The surface that the binder covers on Regulator of G protein signaling 21 (from Dipnotetrapodomorpha) consists of a loop rich in acidic and amide side chains, the neighbouring helices and a few exposed aromatic rings. The binder is an antibody Fv, and residues are numbered sequentially along each chain rather than by an antibody convention. Every structure, gain, loss and unchanged result described here is a computed estimate, not a measurement.

Target sequence: MPVKSTPTNAMAWSESMDTLLANQAGLDAFRTFLKSEFSEENVEFWLACEDYKKTESAEKIASKAMMIYSEFIQADAPKEINIDFSTRDLISRNISQPTLKCFDEAQRLIYSLMAKDSFPRFLKSEAYKKLVNSQQDGNHKRWLPFL

Starting Fv: VH: EVQLQQSGPELVKPGASVKMSCKASGYIFTKYNIHWVKQKPGQGLEWIGYIPPKYDSAKYNEKFKGKATLTSDKSSSTAYMELSSLTSEDSAVYYCARLRLNGYWGQGTLVTVSA VL: DIVMTQSPATLSVTPGDRVSLSCRASQSVPNYLHWYRQKSHESPRLLIKYASTLASGIPSRFSGSGSGSDFTLSINSVEPEDVGVYYCQNNFPAPFTFGSGTKLEIK

Co-folded model of the target and the binder:
Amino acid sequence: MPVKSTPTNAMAWSESMDTLLANQAGLDAFRTFLKSEFSEENVEFWLACEDYKKTESAEKIASKAMMIYSEFIQADAPKEINIDFSTRDLISRNISQPTLKCFDEAQRLIYSLMAKDSFPRFLKSEAYKKLVNSQQDGNHKRWLPFL
Amino acid sequence: EVQLQQSGPELVKPGASVKMSCKASGYIFTKYNIHWVKQKPGQGLEWIGYIPPKYDSAKYNEKFKGKATLTSDKSSSTAYMELSSLTSEDSAVYYCARLRLNGYWGQGTLVTVSA
Amino acid sequence: DIVMTQSPATLSVTPGDRVSLSCRASQSVPNYLHWYRQKSHESPRLLIKYASTLASGIPSRFSGSGSGSDFTLSINSVEPEDVGVYYCQNNFPAPFTFGSGTKLEIK
């Protein structure tokens, strides 16, 4: 499948937070930025959910679900994410018999929160500027959306 | 040392509102939620809700929706609770608390609603 | 909402006694249950977290046990400073409901 090869840097990142999150250097820079704003739990939760959905063992599904719940979802959790009460309550009622989909709505909400709030600020941040500079190697540069 | 210092007692008339404060010190305010708890004289504890200072997006016990409003101010490390449409049933001591880890409680704010 | 039922309502004891305070949840709350003590004219103080973990600075005479819906706080040798009201609290789903309390008195 052909891929768009050269959109502008700001446009490509603003249209594809997925591309940032799939690139280790981009992810590291974004995580560092979120730490400076005391909101790194958002990307950590998102990543934990991605790992969770790859779980093949029913036993590991239950244990990983409880770990995600106790770290991010339970009211007053150490890395509590900002989701509405009804979403939190639904997860709480289902956590004793979790499915691979049990965090999907919360993950979607947190992704949307990052895309609307933190990500635009990241694109204007020193962390992003350093990321862009570290990826430059003269005049032959391929584009940043593929970081 | 972690401290939660609450505002002083309030004597108020039925139908009025009151706003009390809870000033936090000794830790990074945005890392912990502030919970609010009601205790009527000689009675048990009722959980009102909590506010995450980082998000300023309060979560409430359904019983207290419309009665209590929780807010916070990151710049002063202070959490607030406002009680509206006061009745004698609102006469109580109100605690703020940081419950996670070691459970730190303020000294309480006495609210007396008197005709 | 999960209702937390505590018994007995009042417990009168002699210093040195071993006592047990009961807390029952109306629904399962695995180990997300905490115990507090409130002395007269003081704020509550955390004693036990997650059903059985002793909070920092709490004497080893206190212990907690149970899981699911039935929980026990034990004091293996009551001291005079243990007078107060003991509350259990559900912390699994919100709202974080407290039990009605057990008042511990010295005879």

The first mutant puts isoleucine in place of heavy-chain Thr30, in CDR-H1, whose contacts are unknown because the starting Fv cannot be placed reliably. The modelled interface improves greatly, and this becomes the working design. Heavy-chain Ile30 rests against target Phe38, suggesting that a larger, nonpolar side chain anchors the loop on that ring.

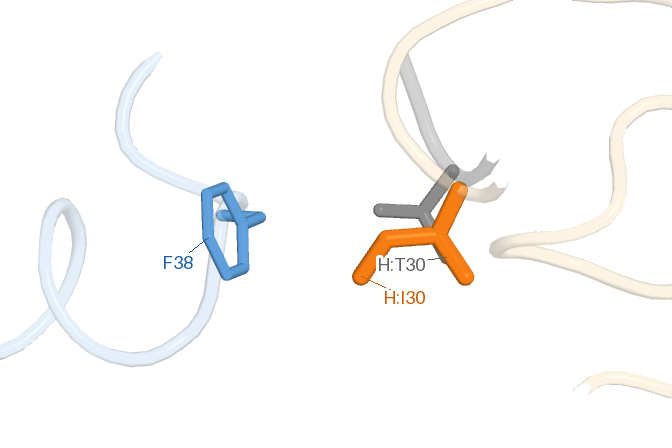
Isoleucine in place of heavy-chain Thr30 beside target Phe38, with the old side chain gray, the new one orange and the target blue. In every panel, a dashed line is a polar contact in that particular model; the text follows the consensus of the predictions, so the two can differ.

Lysine is tried in place of heavy-chain Tyr55, a CDR-H2 residue that hydrogen-bonds to target Glu41 and lies against Asn82. The mutant ranks worse and is dropped. The lysine forms a salt bridge with Glu41, but this apparently cannot repay the lost ring packing and a lost bond between heavy-chain Asn33 and target Glu80.

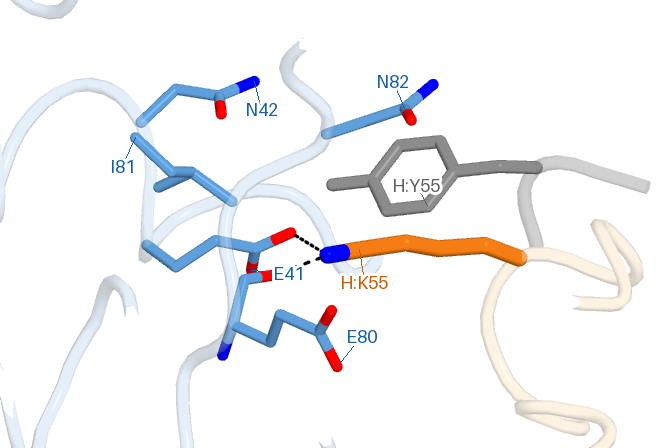
Lysine in place of heavy-chain Tyr55, near target Glu41, Glu80 and Asn82.

In CDR-L3, arginine stands in place of light-chain Phe92, which touches target Tyr69 and Ile95. This is expected to hurt badly, so phenylalanine stays. No dependable binding mode emerges, perhaps because a charged group suits those largely nonpolar partners poorly.

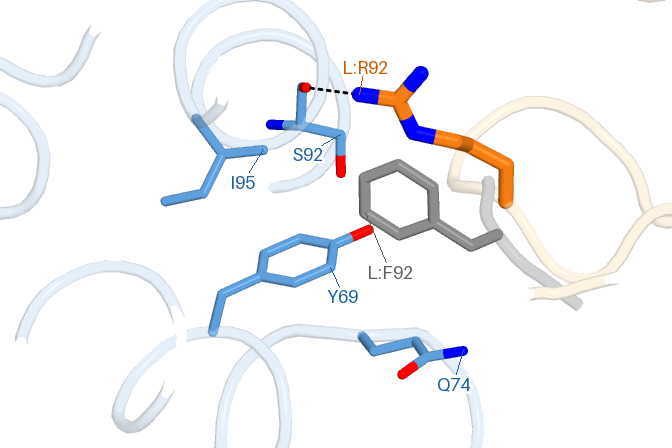
Arginine in place of light-chain Phe92, near target Tyr69 and Ile95.

The next mutant has lysine in place of heavy-chain Asn33, which hydrogen-bonds to target Asp76 and Glu80, and asparagine in place of light-chain Tyr32 (CDR-L1), which leans on target Gln74. It ranks better, and both replacements are kept. The lysine makes salt bridges to the same acids, while the asparagine hydrogen-bonds to target Tyr69 and Gln74. The Fv shifts: heavy-chain Ile28 reaches target Phe38, and heavy-chain Tyr50 leaves target Ala75 and Glu80 to join heavy-chain Trp47 on target Phe85. Charge pairing and repacking may both contribute, and neither replacement can be credited alone.

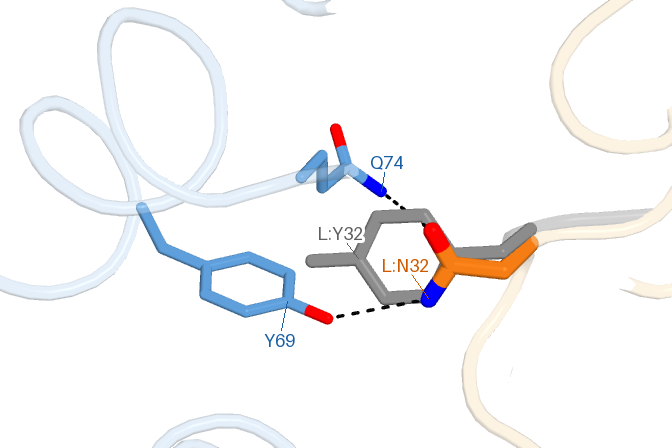
Asparagine in place of light-chain Tyr32, near target Tyr69 and Gln74, with the earlier binder superimposed on the new pose.

Phenylalanine in place of heavy-chain Tyr50, which contacts target Phe85, is combined with arginine in place of light-chain Phe92, now against target Asp89, Ser92 and Arg93. The modelled interface deteriorates sharply, and neither is retained. The Fv sits differently, with the arginine on target Asn82 and the new phenylalanine lacking a stable partner. Given its earlier result, the arginine may be enough to explain this.

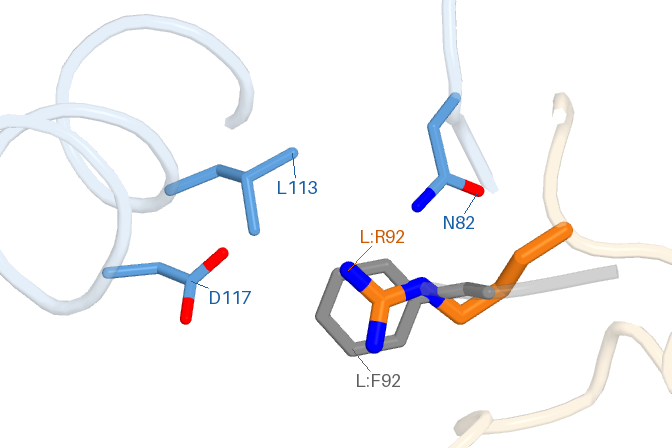
Arginine in place of light-chain Phe92, near target Asn82, Leu113 and Asp117, with the earlier binder superimposed on the new pose.

Within CDR-H2, glutamine goes in place of heavy-chain Tyr55 and arginine in place of heavy-chain Lys59. The tyrosine now hydrogen-bonds to target Asn42 and covers Asn82 and Leu113, and the lysine lies along target Phe85. The pair ranks far worse and is discarded. The Fv has no reliable placement; loss of the tyrosine ring is a plausible cause, though not isolated here.

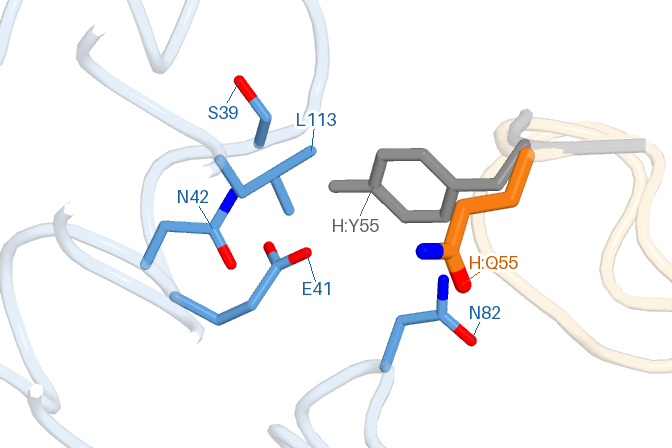
Glutamine in place of heavy-chain Tyr55, overlaid on the earlier pose near target Asn42, Asn82 and Leu113.

Another mutant carries phenylalanine in place of light-chain Tyr50 (CDR-L2) and leucine in place of light-chain Ala94 (CDR-L3). The tyrosine touches target Gln74 and hydrogen-bonds to the Ala75 backbone; the alanine touches target Phe85 and bonds through its own backbone to Asp89. Binding is predicted to weaken greatly, and the working design stands. No clear pose remains, possibly owing to the missing hydroxyl, crowding by leucine, or both.

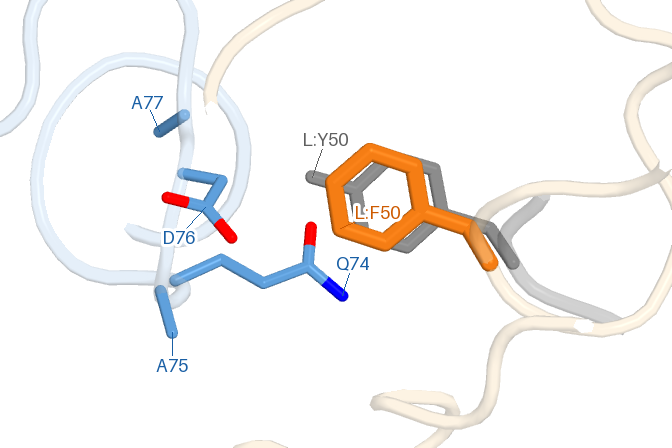
Phenylalanine in place of light-chain Tyr50, near target Gln74 and Ala75.

Arginine is then put in place of light-chain Asn32, the hydrogen-bond partner of target Tyr69 and Gln74. This ranks far worse and is not kept. The arginine bonds instead to the target Ala75 backbone. Despite new CDR-H2 contacts, light-chain Asn31 loses target Gln74, and heavy-chain His35 and Arg100 lose target Asp76 and Ala77, respectively. The long side chain probably disturbs the fit around this loop.

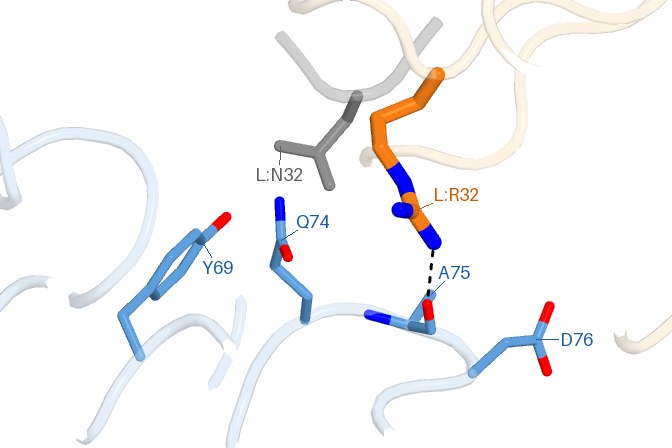
Arginine in place of light-chain Asn32, near target Tyr69, Gln74 and Ala75.

Tyrosine in place of light-chain Phe92, which rests on target Asp89, Ser92 and Arg93, accompanies asparagine in place of light-chain Ala94, which meets target Phe85 and Asp89. Together they are expected to hurt and are set aside. The tyrosine hydrogen-bonds to the backbone of Ser92 and Arg93, and the asparagine still touches Phe85. Neither holds Asp89, which may outweigh the new bonds.

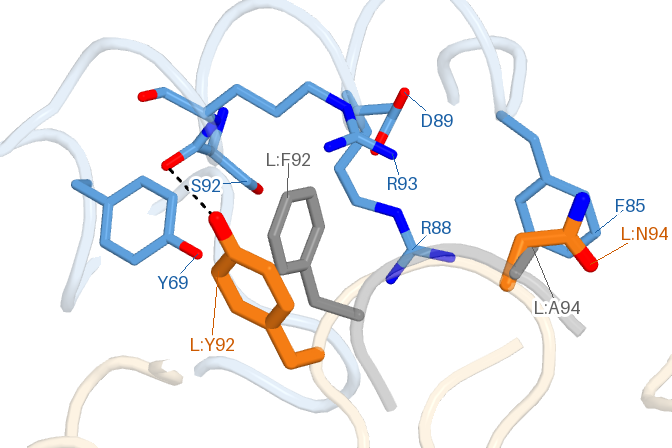
Tyrosine and asparagine in place of light-chain Phe92 and Ala94, near target Phe85, Asp89, Ser92 and Arg93.

Next come arginine in place of heavy-chain Tyr50 and serine in place of light-chain Phe96, whose rings meet target Phe85 and Ala75, respectively. The modelled interface deteriorates severely, and both rings stay. The mutant finds no settled orientation, plausibly because it gives up nonpolar packing on both chains.

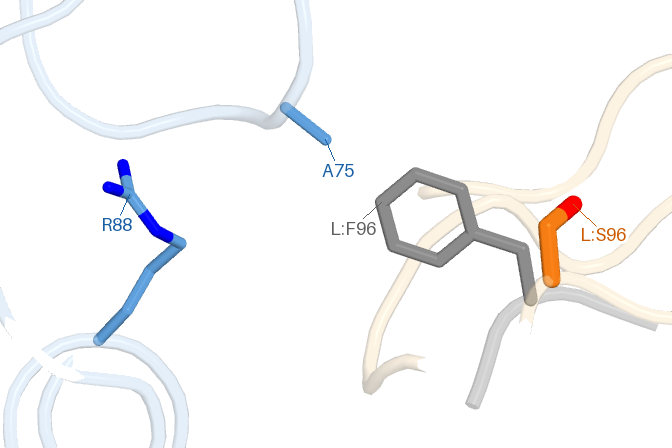
Serine in place of light-chain Phe96, near target Ala75 and Arg88.

Phenylalanine in place of heavy-chain Tyr50, the neighbour of target Phe85, is now paired with serine in place of heavy-chain Tyr55, which engages target Asn42, Asn82 and Leu113. The mutant ranks far worse and is dropped. Its position on the target is uncertain. Serine is probably too small to substitute for the ring, although the other replacement may also matter.

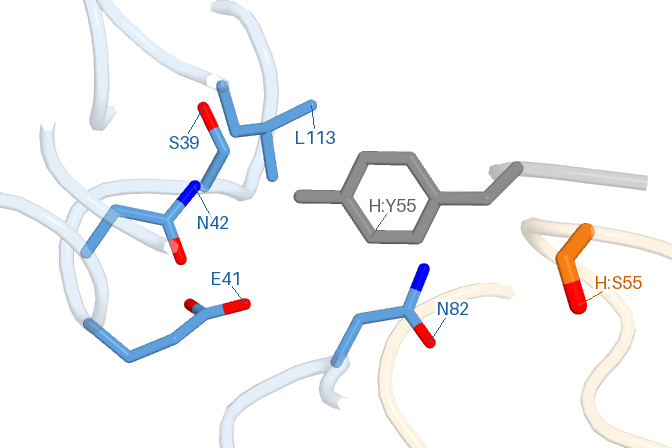
Serine in place of heavy-chain Tyr55, near target Asn42, Asn82 and Leu113.

In CDR-H3, isoleucine goes in place of heavy-chain Leu99, which only grazes target Asp76. Predicted binding is essentially unchanged, and leucine remains. The isoleucine and heavy-chain Lys33 both pack against Asp76, but such contact with an acid presumably adds little.

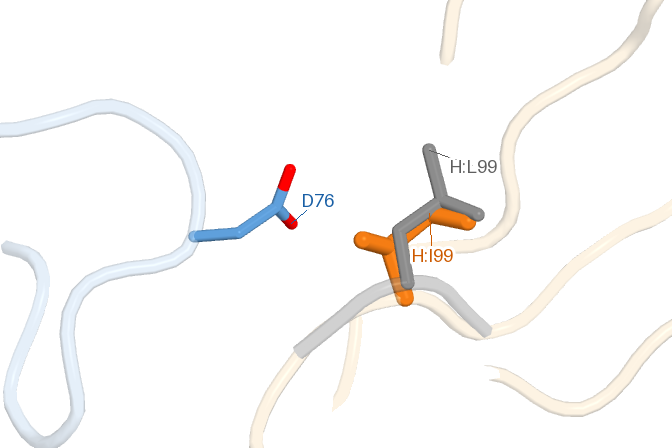
Isoleucine in place of heavy-chain Leu99, near target Asp76.

A CDR-L3 mutant has phenylalanine in place of light-chain Pro93, which touches target Asp89, and tryptophan in place of light-chain Phe96, which touches target Ala75. It is predicted to strengthen binding and becomes the working design. Those contacts persist, while the phenylalanine also reaches target Arg93 and the tryptophan target Phe85. Hydrogen bonds rearrange: heavy-chain Ser57 gains target Asn82, light-chain Asn91 takes over target Asp76 from heavy-chain His35, and light-chain Asn32 releases target Tyr69. Broader aromatic coverage is the likely benefit, with each replacement's share unknown.

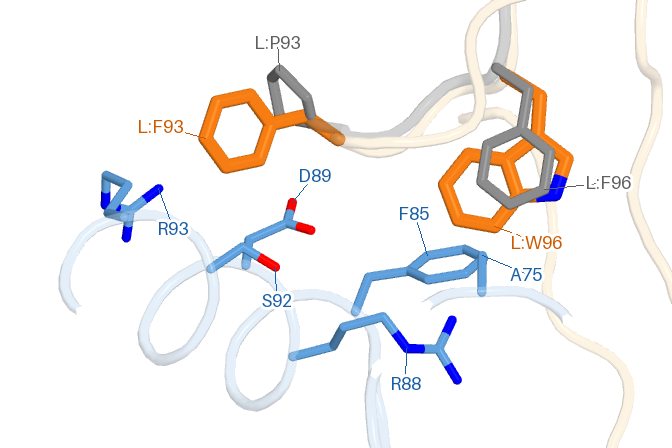
Phenylalanine and tryptophan in place of light-chain Pro93 and Phe96, near target Ala75, Phe85, Asp89 and Arg93.

Lysine is tested in place of heavy-chain Leu99, still at the fringe of target Asp76. The mutant ranks about the same and is not adopted. A few contacts appear elsewhere, but the lysine finds no lasting partner, so a nearby acid evidently does not guarantee a salt bridge.

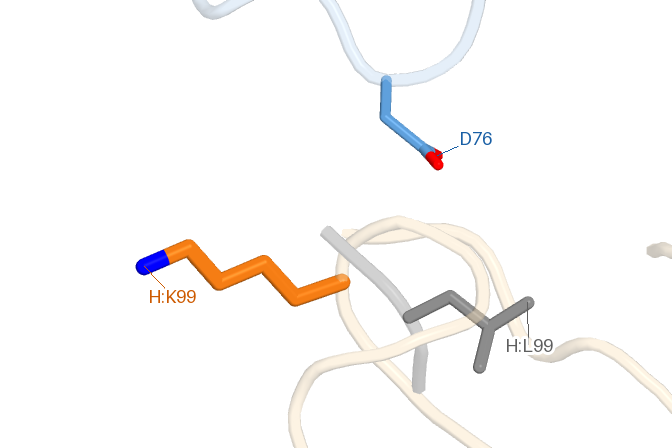
Lysine in place of heavy-chain Leu99, near target Asp76.

Asparagine in place of heavy-chain Pro52, which brushes target Asn82, comes with isoleucine in place of light-chain Pro30, which has no consistent contact. The modelled interface holds roughly level, and both prolines stay. The asparagine likewise brushes Asn82, the isoleucine skims target Ser92, Ile95 and Ser96, and hydrogen bonds are traded elsewhere. Both positions seem peripheral.

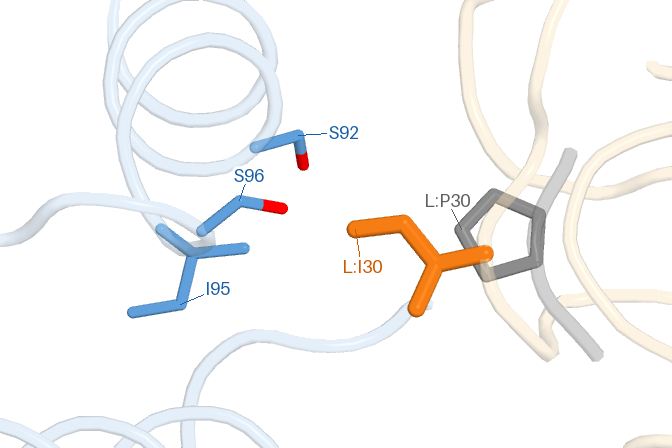
Isoleucine in place of light-chain Pro30, near target Ser92, Ile95 and Ser96.

Serine is put in place of heavy-chain Lys33, which at this stage pairs with target Glu80 while lying near the like-charged Arg88. The replacement is expected to hurt, so lysine is retained. The serine scarcely reaches target Asp76, and the Fv shifts. Heavy-chain His35 regains Asp76 and heavy-chain Tyr50 returns to target Ala75, but heavy-chain Ile28 leaves target Phe38 and heavy-chain Trp47 and Tyr50 leave target Phe85. The salt bridge thus appears to set the alignment that allows this packing.

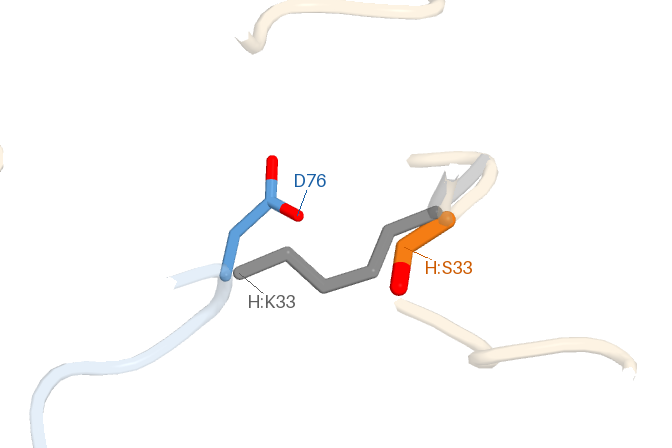
Serine in place of heavy-chain Lys33, near target Asp76, with the earlier binder superimposed on the new pose.

Tyrosine in place of light-chain Asn32, which bonds to target Gln74, and phenylalanine in place of light-chain Trp96, which spans target Ala75 and Phe85, restore two starting residues. The mutant ranks far worse and is discarded. It has no trustworthy pose, so contacts cannot explain the drop. Both residues were compatible with an earlier pose, which suggests that their effect depends on the other replacements.

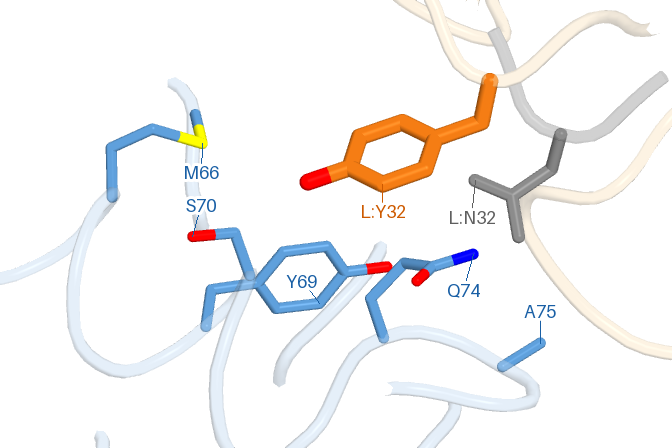
Tyrosine in place of light-chain Asn32, near target Tyr69 and Gln74.

The best design overall carries heavy-chain Ile30 and Lys33 with light-chain Asn32, Phe93 and Trp96. It ranks far better than the start, and its interface is predicted with confidence.

Final Fv: VH: EVQLQQSGPELVKPGASVKMSCKASGYIFIKYKIHWVKQKPGQGLEWIGYIPPKYDSAKYNEKFKGKATLTSDKSSSTAYMELSSLTSEDSAVYYCARLRLNGYWGQGTLVTVSA VL: DIVMTQSPATLSVTPGDRVSLSCRASQSVPNNLHWYRQKSHESPRLLIKYASTLASGIPSRFSGSGSGSDFTLSINSVEPEDVGVYYCQNNFFAPWTFGSGTKLEIK

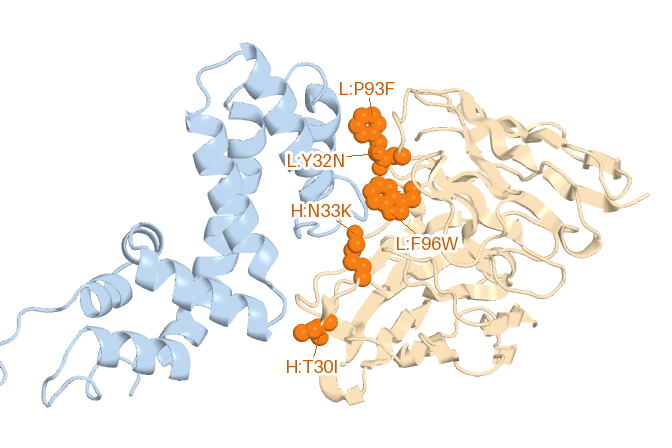
The whole final complex, with the target pale blue, the binder pale orange and side chains that differ from the start as orange spheres.

For this target, the predictions favor nonpolar cover on its exposed phenylalanines. Target Phe38 takes an aliphatic side chain such as heavy-chain Ile30, and target Phe85 takes the rings of heavy-chain Trp47 and Tyr50 and light-chain Trp96. In the target's acidic loop, they favor a positive charge at heavy-chain 33 facing Glu80 and a compact amide at light-chain 32 facing Gln74. They also favor tyrosine at heavy-chain 55, against target Asn42, Asn82 and Leu113, and phenylalanines at light-chain 92 and 93 along the target helix from Asp89 to Arg93, although the support for light-chain 93 and 96 comes only from paired replacements. They disfavor arginine at light-chain 32 or 92, shortening heavy-chain Lys33 to serine, and exchanging interface rings for charged or small polar side chains, even when a new salt bridge results.